# Substitutions in a nanobody against holo-[acyl-carrier-protein] synthase

Target, bacterial holo-[acyl-carrier-protein] synthase: MSNIHGIGVDQVNLNRVRKILKKSKSKFEARCFTNHEIEYANKFNDPAKRLGARFAAKEAVMKSLGKGWRELKWKEIEITGGGKPTVNLYGNASELAEINKIGTIHVSLSHENETAIAFVVSEVA

Starting nanobody binder, numbered sequentially along its chain: QVQLQESGGGLVQPGGSLRLSCAASGTDFSLNTMGWYRQAPGKERELVASINSEGIALYAESVEGRFTISRDNVKNTLYLQMNSLKPEDTAMYYCRDKDTKSWGQGTQVTVSS

Predicted starting complex, target first:
Amino acid sequence: MSNIHGIGVDQVNLNRVRKILKKSKSKFEARCFTNHEIEYANKFNDPAKRLGARFAAKEAVMKSLGKGWRELKWKEIEITGGGKPTVNLYGNASELAEINKIGTIHVSLSHENETAIAFVVSEVA
Amino acid sequence: QVQLQESGGGLVQPGGSLRLSCAASGTDFSLNTMGWYRQAPGKERELVASINSEGIALYAESVEGRFTISRDNVKNTLYLQMNSLKPEDTAMYYCRDKDTKSWGQGTQVTVSS
């Protein structure tokens, strides 16, 4: 008997994130991140590393939520915590999790060189 | 005070159709996310469909393709069109305003030969 609802994985090129932040910082941040996530990332010398990891995590979370995830907005998924990421869901992401009976969502983040990767497992409620 | 009143339930044969209505008052209906829940005997209440203020609808897998949620923001009324009904759809159906966390009293749907 399995408790897994879904799995998601995503990776992001941090150099690409740095280019976006150079060209369109305000638009990218406003579309993709909560104020909490932006404030957290700005505590570090290279905010792209934290923002990139959260971007990958949000996509991985979306994929793990199942059918309907393509209708979600990035800011409806918030990744908090430094060492042990926590997922907060709002709006349609929260509705999708409820309707698909999703319980705990686990996130693991890693990076190597200029690639950030996120791995997500969503459990059945 | 928020009030939600469901109607349109009843007894229907398998394969039949029903349309549920939920009249809302005492709330900013057009701004709120609304949902239809159901509870079969001995089971937990479950969300079967929701619709947000922009008209984006979500459906449980068990009802997708058969049920359609809609809203009329002029009449402050939520609807659930239920087609191709199955015995496992038998339940008390509840309207919920997800923003105010208010519940209606429910309307019974029974699908039986």

Every structure and every effect on binding here is a computed prediction, not a measurement.

## Trial 1: Y59->P/K98->R

Problem: Compare the Y59->P/K98->R variant with its parent, the best design so far and here the starting nanobody. Which binds more tightly?

Solution: The parent is predicted to, by a wide margin. Its K98, in CDR3, forms salt bridges with target E95 and E98, while its Y59, in CDR2, only grazes target I99. The variant cannot be placed reliably on the target. Proline may distort the backbone, and arginine may fit the acidic pair poorly despite keeping the charge, but this trial cannot separate the two.

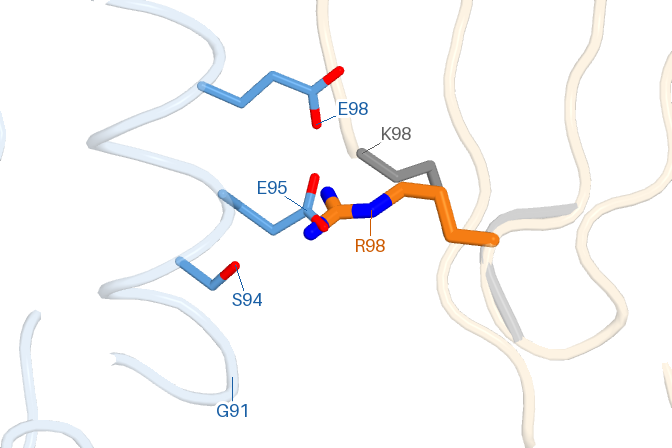
K98->R is laid onto the parent's pose near target G91, S94, E95 and E98, with the old side chain gray, the new one orange and target residues blue. Only one of the repeated predictions is pictured each time, with dashes for its possible hydrogen bonds; only those that persist from model to model count as bonds in the text.

## Trial 2: N52->D

Problem: Indicate whether N52->D, in CDR2, raises, lowers or preserves binding.

Solution: It lowers predicted binding, so the parent stays. Binder N52 hydrogen-bonds to target N92, whereas the variant has no dependable docking position. Aspartate has nearly the same shape but adds a charge and cannot donate a hydrogen bond, which may be unfavorable as this particular parent sits on the target.

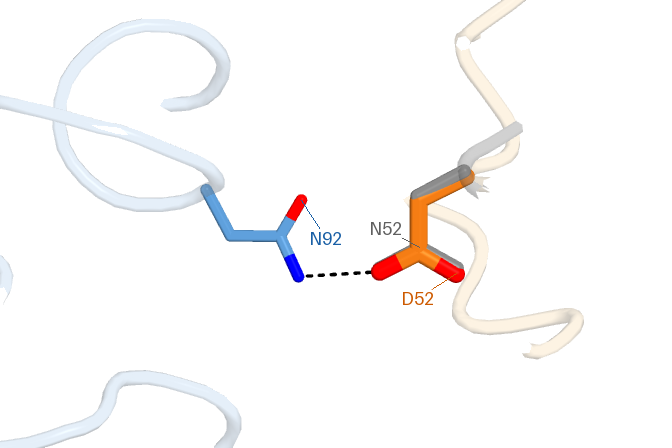
N52->D is shown beside target N92.

## Trial 3: L58->I

Problem: Does the L58->I variant bind the target more tightly than the parent?

Solution: No, predicted binding is far weaker. Binder L58, in CDR2, rests against the target's helical residues E95 and L96, and with isoleucine no clear binding mode emerges. The two side chains are equal in size and similarly nonpolar, so the likely difficulty is shape: isoleucine branches closer to the backbone.

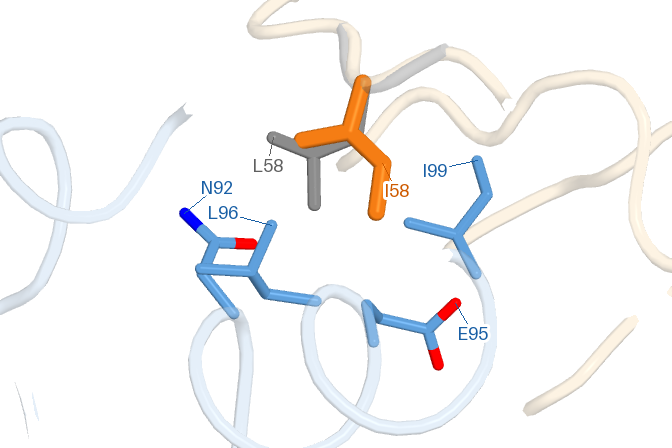
L58->I is laid onto the parent's pose among target N92, E95, L96 and I99.

## Trial 4: S50->G

Problem: Is there reason to worry that S50->G harms binding?

Solution: Yes, binding is predicted to worsen sharply. Binder S50, in CDR2, makes only glancing contact with target E95 and I99, yet the glycine variant's placement is uncertain. Removing the side chain may leave a gap or loosen the strand that supports neighboring contacts.

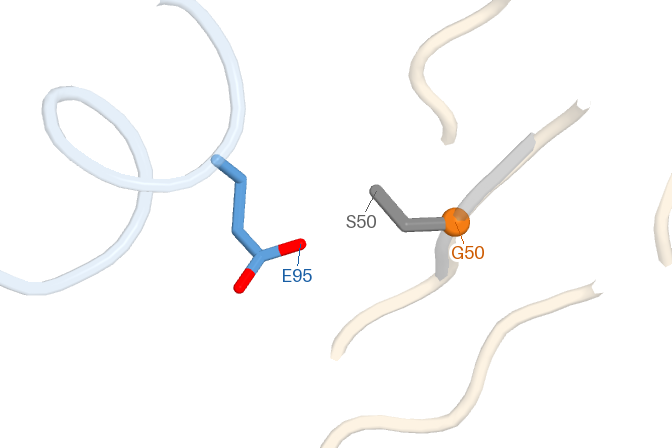
S50->G is laid onto the parent's pose beside target E95.

## Trial 5: L58->N/Y59->F

Problem: Is L58->N/Y59->F worth making?

Solution: Probably not, as predicted binding falls steeply. In the parent, L58 lies against target E95 and L96, and Y59 brushes target I99. The variant yields no trustworthy complex. Asparagine makes a nonpolar contact polar, while phenylalanine removes a hydroxyl, and either could contribute to the loss.

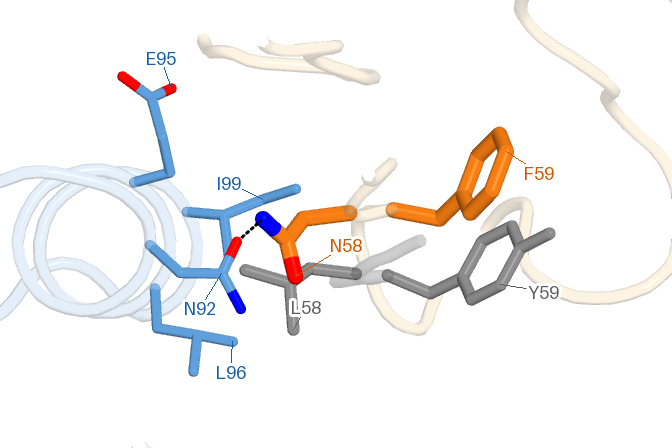
L58->N/Y59->F is shown with target N92, E95, L96 and I99.

## Trial 6: L31->I/S50->T

Problem: Which binds more tightly, the L31->I/S50->T variant or the parent?

Solution: The variant is predicted to, by a large margin, and it becomes the parent. Where binder S50 only skims target E95 and I99, T50 settles against E95. Binder position 31, in CDR1, has no consistent target contact as either residue. Elsewhere, binder N52 loses its hydrogen bond to target N92. Threonine keeps the hydroxyl and adds a methyl group that plausibly fills spare room, although an indirect contribution from I31 cannot be excluded.

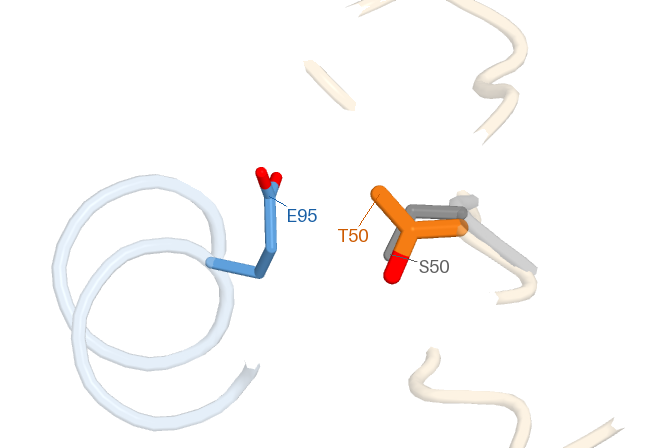
S50->T is shown beside target E95.

## Trial 7: N52->D

Problem: With I31 and T50 in the binder, does N52->D raise, lower or preserve binding?

Solution: It raises predicted binding and is carried forward. In this parent N52 scarcely reaches target N92, while D52 hydrogen-bonds to it and lies against it. A carboxylate is a good acceptor for an asparagine's amide. The contrast with trial 2 suggests that context matters: there the substitution replaces a residue that already makes a hydrogen bond, and here it restores a missing one.

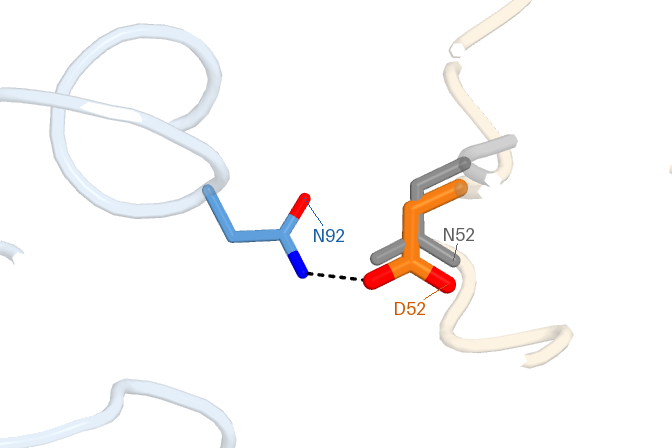
N52->D is shown next to target N92.

## Trial 8: L58->K

Problem: Does the L58->K variant hold the target more tightly than the parent?

Solution: No, it is expected to bind much more weakly. Binder L58 now nestles among target E71, N92, E95 and L96, and the lysine variant finds no settled position. The nearby glutamates might seem to invite a positive charge, but the site probably favors nonpolar contact with their carbon chains and with L96.

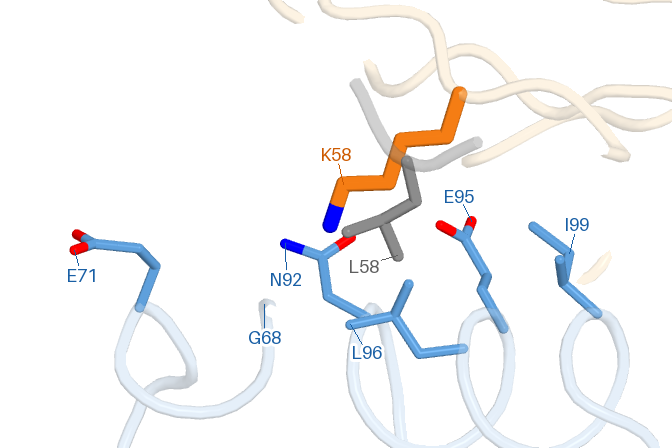
L58->K is shown among target G68, E71, N92, E95, L96 and I99.

## Trial 9: E54->Y/L58->F

Problem: Should one fear that E54->Y/L58->F damages binding?

Solution: Yes, a large loss is predicted. Binder E54, in CDR2, forms a salt bridge with K73 in a target loop, and binder L58 meets target E71, N92, E95 and L96. The variant's contacts cannot be assigned with confidence. Tyrosine lacks the charge needed for the bridge and phenylalanine adds a rigid ring, so both are possible causes.

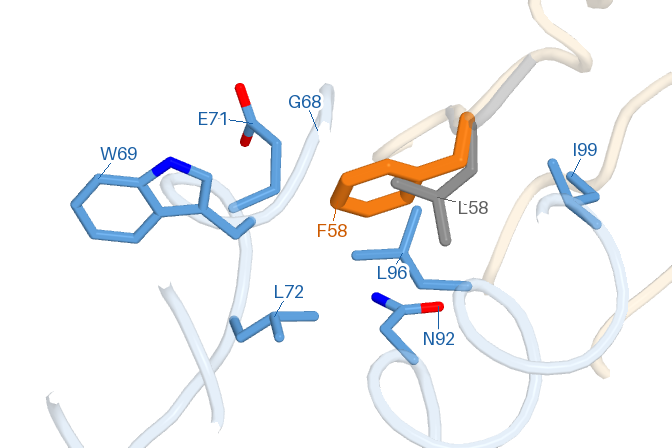
L58->F is laid onto the parent's pose near target G68, W69, E71, L72, N92, L96 and I99.

## Trial 10: D52->T/Y59->L

Problem: Would D52->T/Y59->L be worthwhile?

Solution: Probably not, since binding is predicted to drop greatly. The parent's D52 hydrogen-bonds to target N92 and its Y59 lightly touches target I99, while the variant has no reliable bound arrangement. Threonine may be too short to keep the bond, or the tyrosine ring may support the binder's own fold. Neither substitution is tested alone.

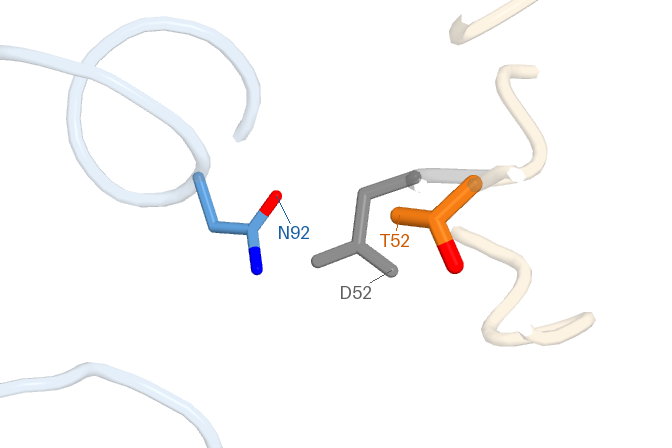
D52->T is shown beside target N92.

## Trial 11: L58->I

Problem: Compare the L58->I variant with the parent that carries I31, T50 and D52. Which binds more tightly?

Solution: The parent is predicted to bind far more tightly. Its L58 fits against target E71, N92, E95 and L96, and isoleucine again leaves the docking uncertain. This substitution fares badly in both backgrounds, which strengthens the inference that leucine's shape matters.

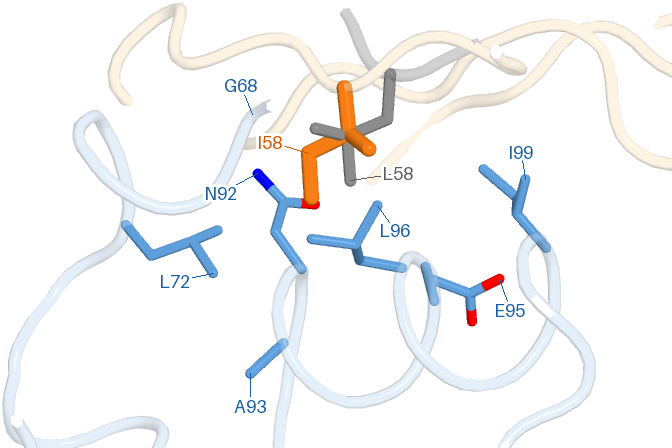
L58->I is shown among target G68, L72, N92, A93, E95, L96 and I99.

## Trial 12: S53->K

Problem: State whether S53->K, in CDR2, raises, lowers or preserves binding.

Solution: It raises predicted binding, and the variant becomes the parent. Neither serine nor lysine at binder position 53 makes a lasting contact with the target, so the contacts do not explain the gain. A positive charge between binder D52 and E54 might steady the loop, but that is conjecture.

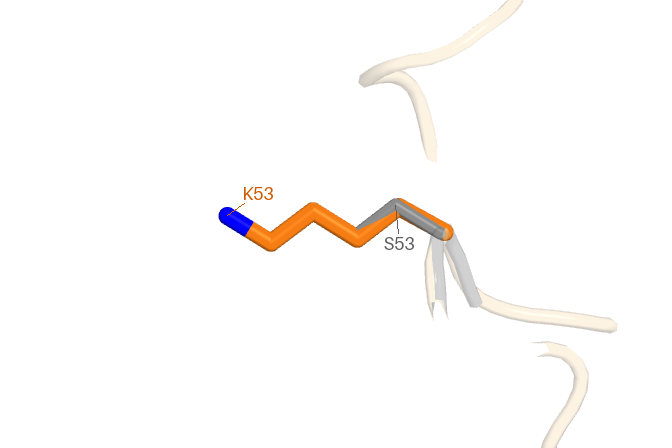
S53->K is shown with no target residue close enough to be drawn.

## Trial 13: L58->N/K98->N

Problem: Does L58->N/K98->N give tighter binding than the parent?

Solution: No, computed binding is much weaker. Binder L58 sits among target E71, N92, E95 and L96, while binder K98 leans on E95 and forms salt bridges with target E95 and E98. No convincing complex is found for the variant. Asparagine offers neither leucine's nonpolar surface nor lysine's charge and reach, though the share of each loss is unknown.

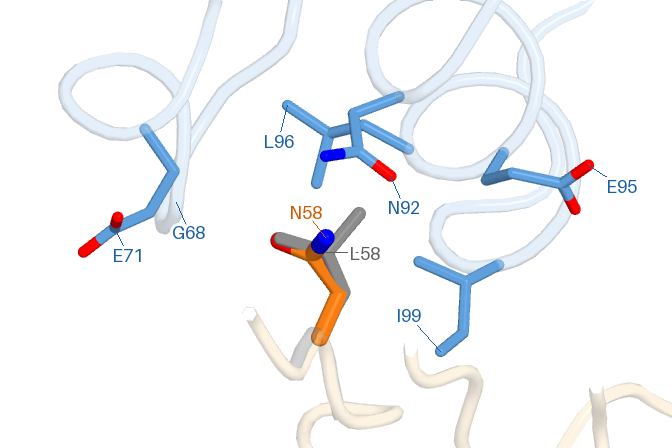
L58->N is laid onto the parent's pose among target G68, E71, N92, E95, L96 and I99.

## Trial 14: L58->F

Problem: Is L58->F on its own a cause for concern?

Solution: Yes, binding is predicted to worsen greatly. Like leucine, binder F58 contacts target E71, N92 and L96, but it gives up E95 and gains G68. The larger, flat ring apparently finds room while matching the helix surface less well. A residue can therefore stay in close contact and still make a poorer modelled interface.

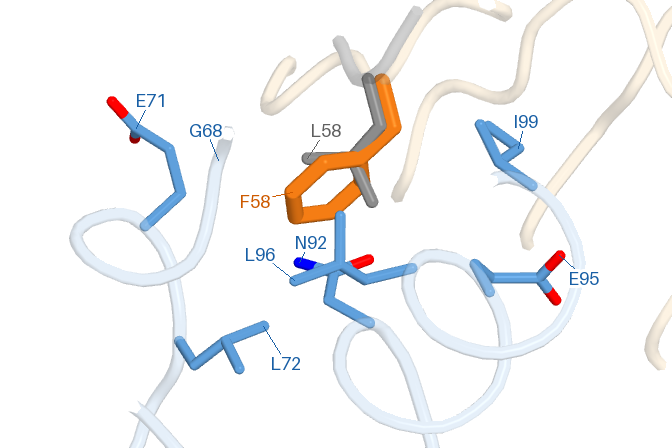
L58->F is shown among target G68, E71, L72, N92, E95, L96 and I99.

## Trial 15: I56->V

Problem: Is I56->V worth adopting?

Solution: Not for binding, where little change is expected, so the parent keeps I56. Both isoleucine and valine at this CDR2 position rest against target E71. The extra carbon of isoleucine seems unnecessary for that contact.

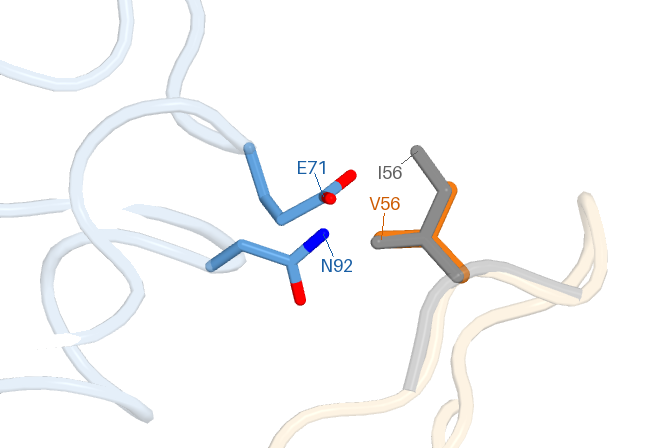
I56->V is shown with target E71 and N92.

## Trial 16: L58->W

Problem: Between the L58->W variant and the parent, which binds more tightly?

Solution: The prediction strongly favors the parent. Its L58 is tucked against target E71, N92, E95 and L96, whereas the tryptophan variant has no well-defined position. The bulky indole probably fits this site poorly, in keeping with the phenylalanine result.

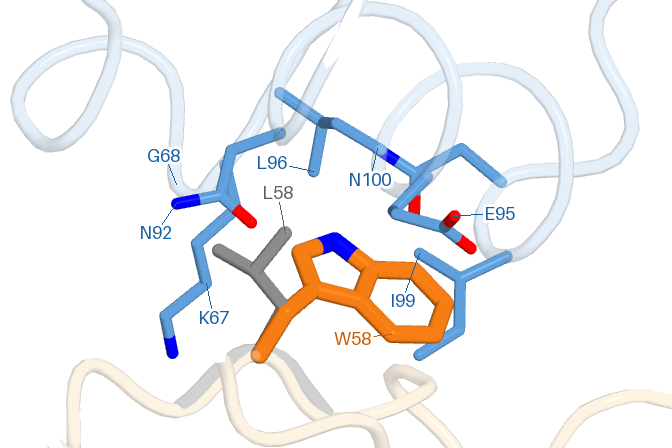
L58->W is laid onto the parent's pose near target K67, G68, N92, E95, L96, I99 and N100.

## Trial 17: K98->R

Problem: Indicate whether K98->R alone raises, lowers or preserves binding.

Solution: It greatly lowers predicted binding. Binder K98 lies along target E95 and pairs with the charges of target E95 and E98, but with arginine the complex becomes uncertain. Positive charge alone appears insufficient, perhaps because the broad guanidinium group cannot sit where lysine's compact amine does. This substitution from trial 1 is thus unfavorable even without the proline.

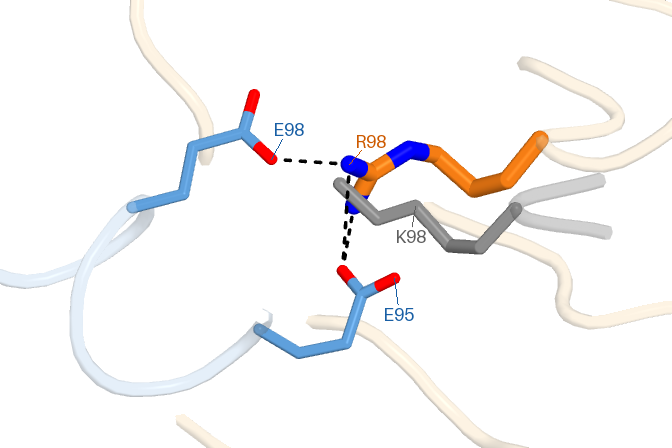
K98->R is shown with target E95 and E98.

## Trial 18: T33->P/T50->S

Problem: Does the T33->P/T50->S variant bind more tightly than the parent?

Solution: No, modelled binding is far weaker, and the parent stays. Binder T33, in CDR1, and T50 both press against target E95. In the variant, P33 has no persistent target contact and S50 only grazes target E95 and I99. Looser packing around E95 is the likely cause, consistent with trial 6, although the substitutions are not separated and proline may also alter the backbone.

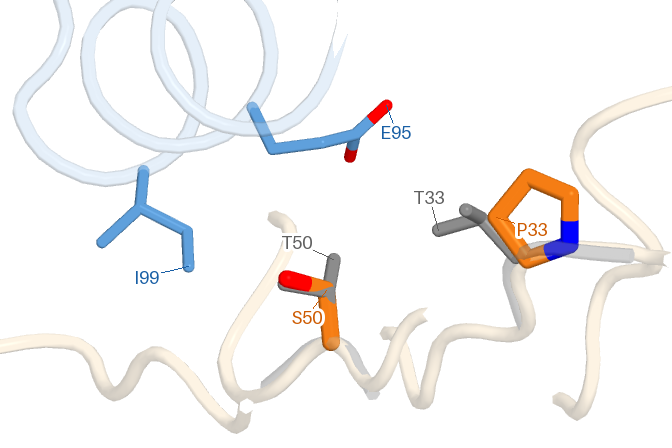
T33->P/T50->S is shown with target E95 and I99.

## The design with L31->I/S50->T/N52->D/S53->K

The best design overall comes from trial 12: QVQLQESGGGLVQPGGSLRLSCAASGTDFSINTMGWYRQAPGKERELVATIDKEGIALYAESVEGRFTISRDNVKNTLYLQMNSLKPEDTAMYYCRDKDTKSWGQGTQVTVSS

It is predicted to bind far better than the starting nanobody, and its interface is modelled with confidence.

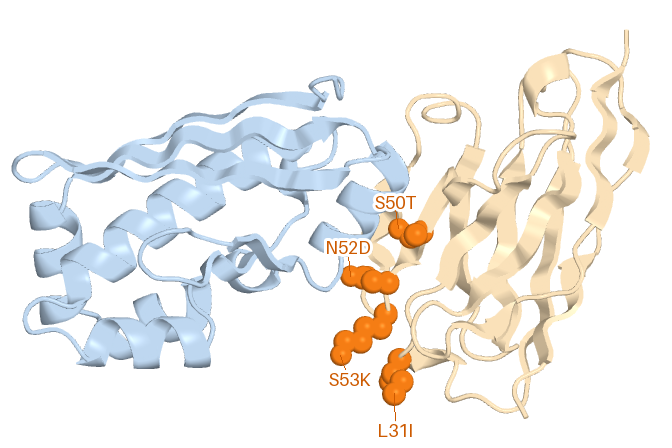
The whole final complex is shown with the target pale blue, the binder pale orange and the side chains of L31->I/S50->T/N52->D/S53->K as orange spheres.

## What this target wants from a binder

The predictions favor a close fit to the helical surface formed by target N92, E95, L96, E98 and I99. Target E95 is central, with binder T33, T50, L58 and K98 gathered around it. The preferred side chains are threonine at binder positions 33 and 50, nonpolar leucine at 58, and lysine at 98 to bridge target E95 and E98. Aspartate at binder position 52 suits target N92 once I31 and T50 are present, and lysine at binder position 53 helps without a steady contact.

Around this center, binder E54 pairs with target K73, and either isoleucine or valine at binder position 56 covers target E71. The framework also takes part, though no trial tests these contacts: binder Y37 hydrogen-bonds to target E98, binder L47 lies against target E98 and I99, and binder E46 and E64 form salt bridges with target K101 and K67, respectively.

The predictions argue most consistently against replacing binder L58, whether with a differently branched, aromatic or positively charged side chain. They also disfavor arginine at binder position 98 and glycine at 50. Proline at 33, threonine at 52, tyrosine at 54, asparagine at 58 or 98, and replacements of Y59 appear only in losing pairs, so they call for caution although their individual effects are unknown.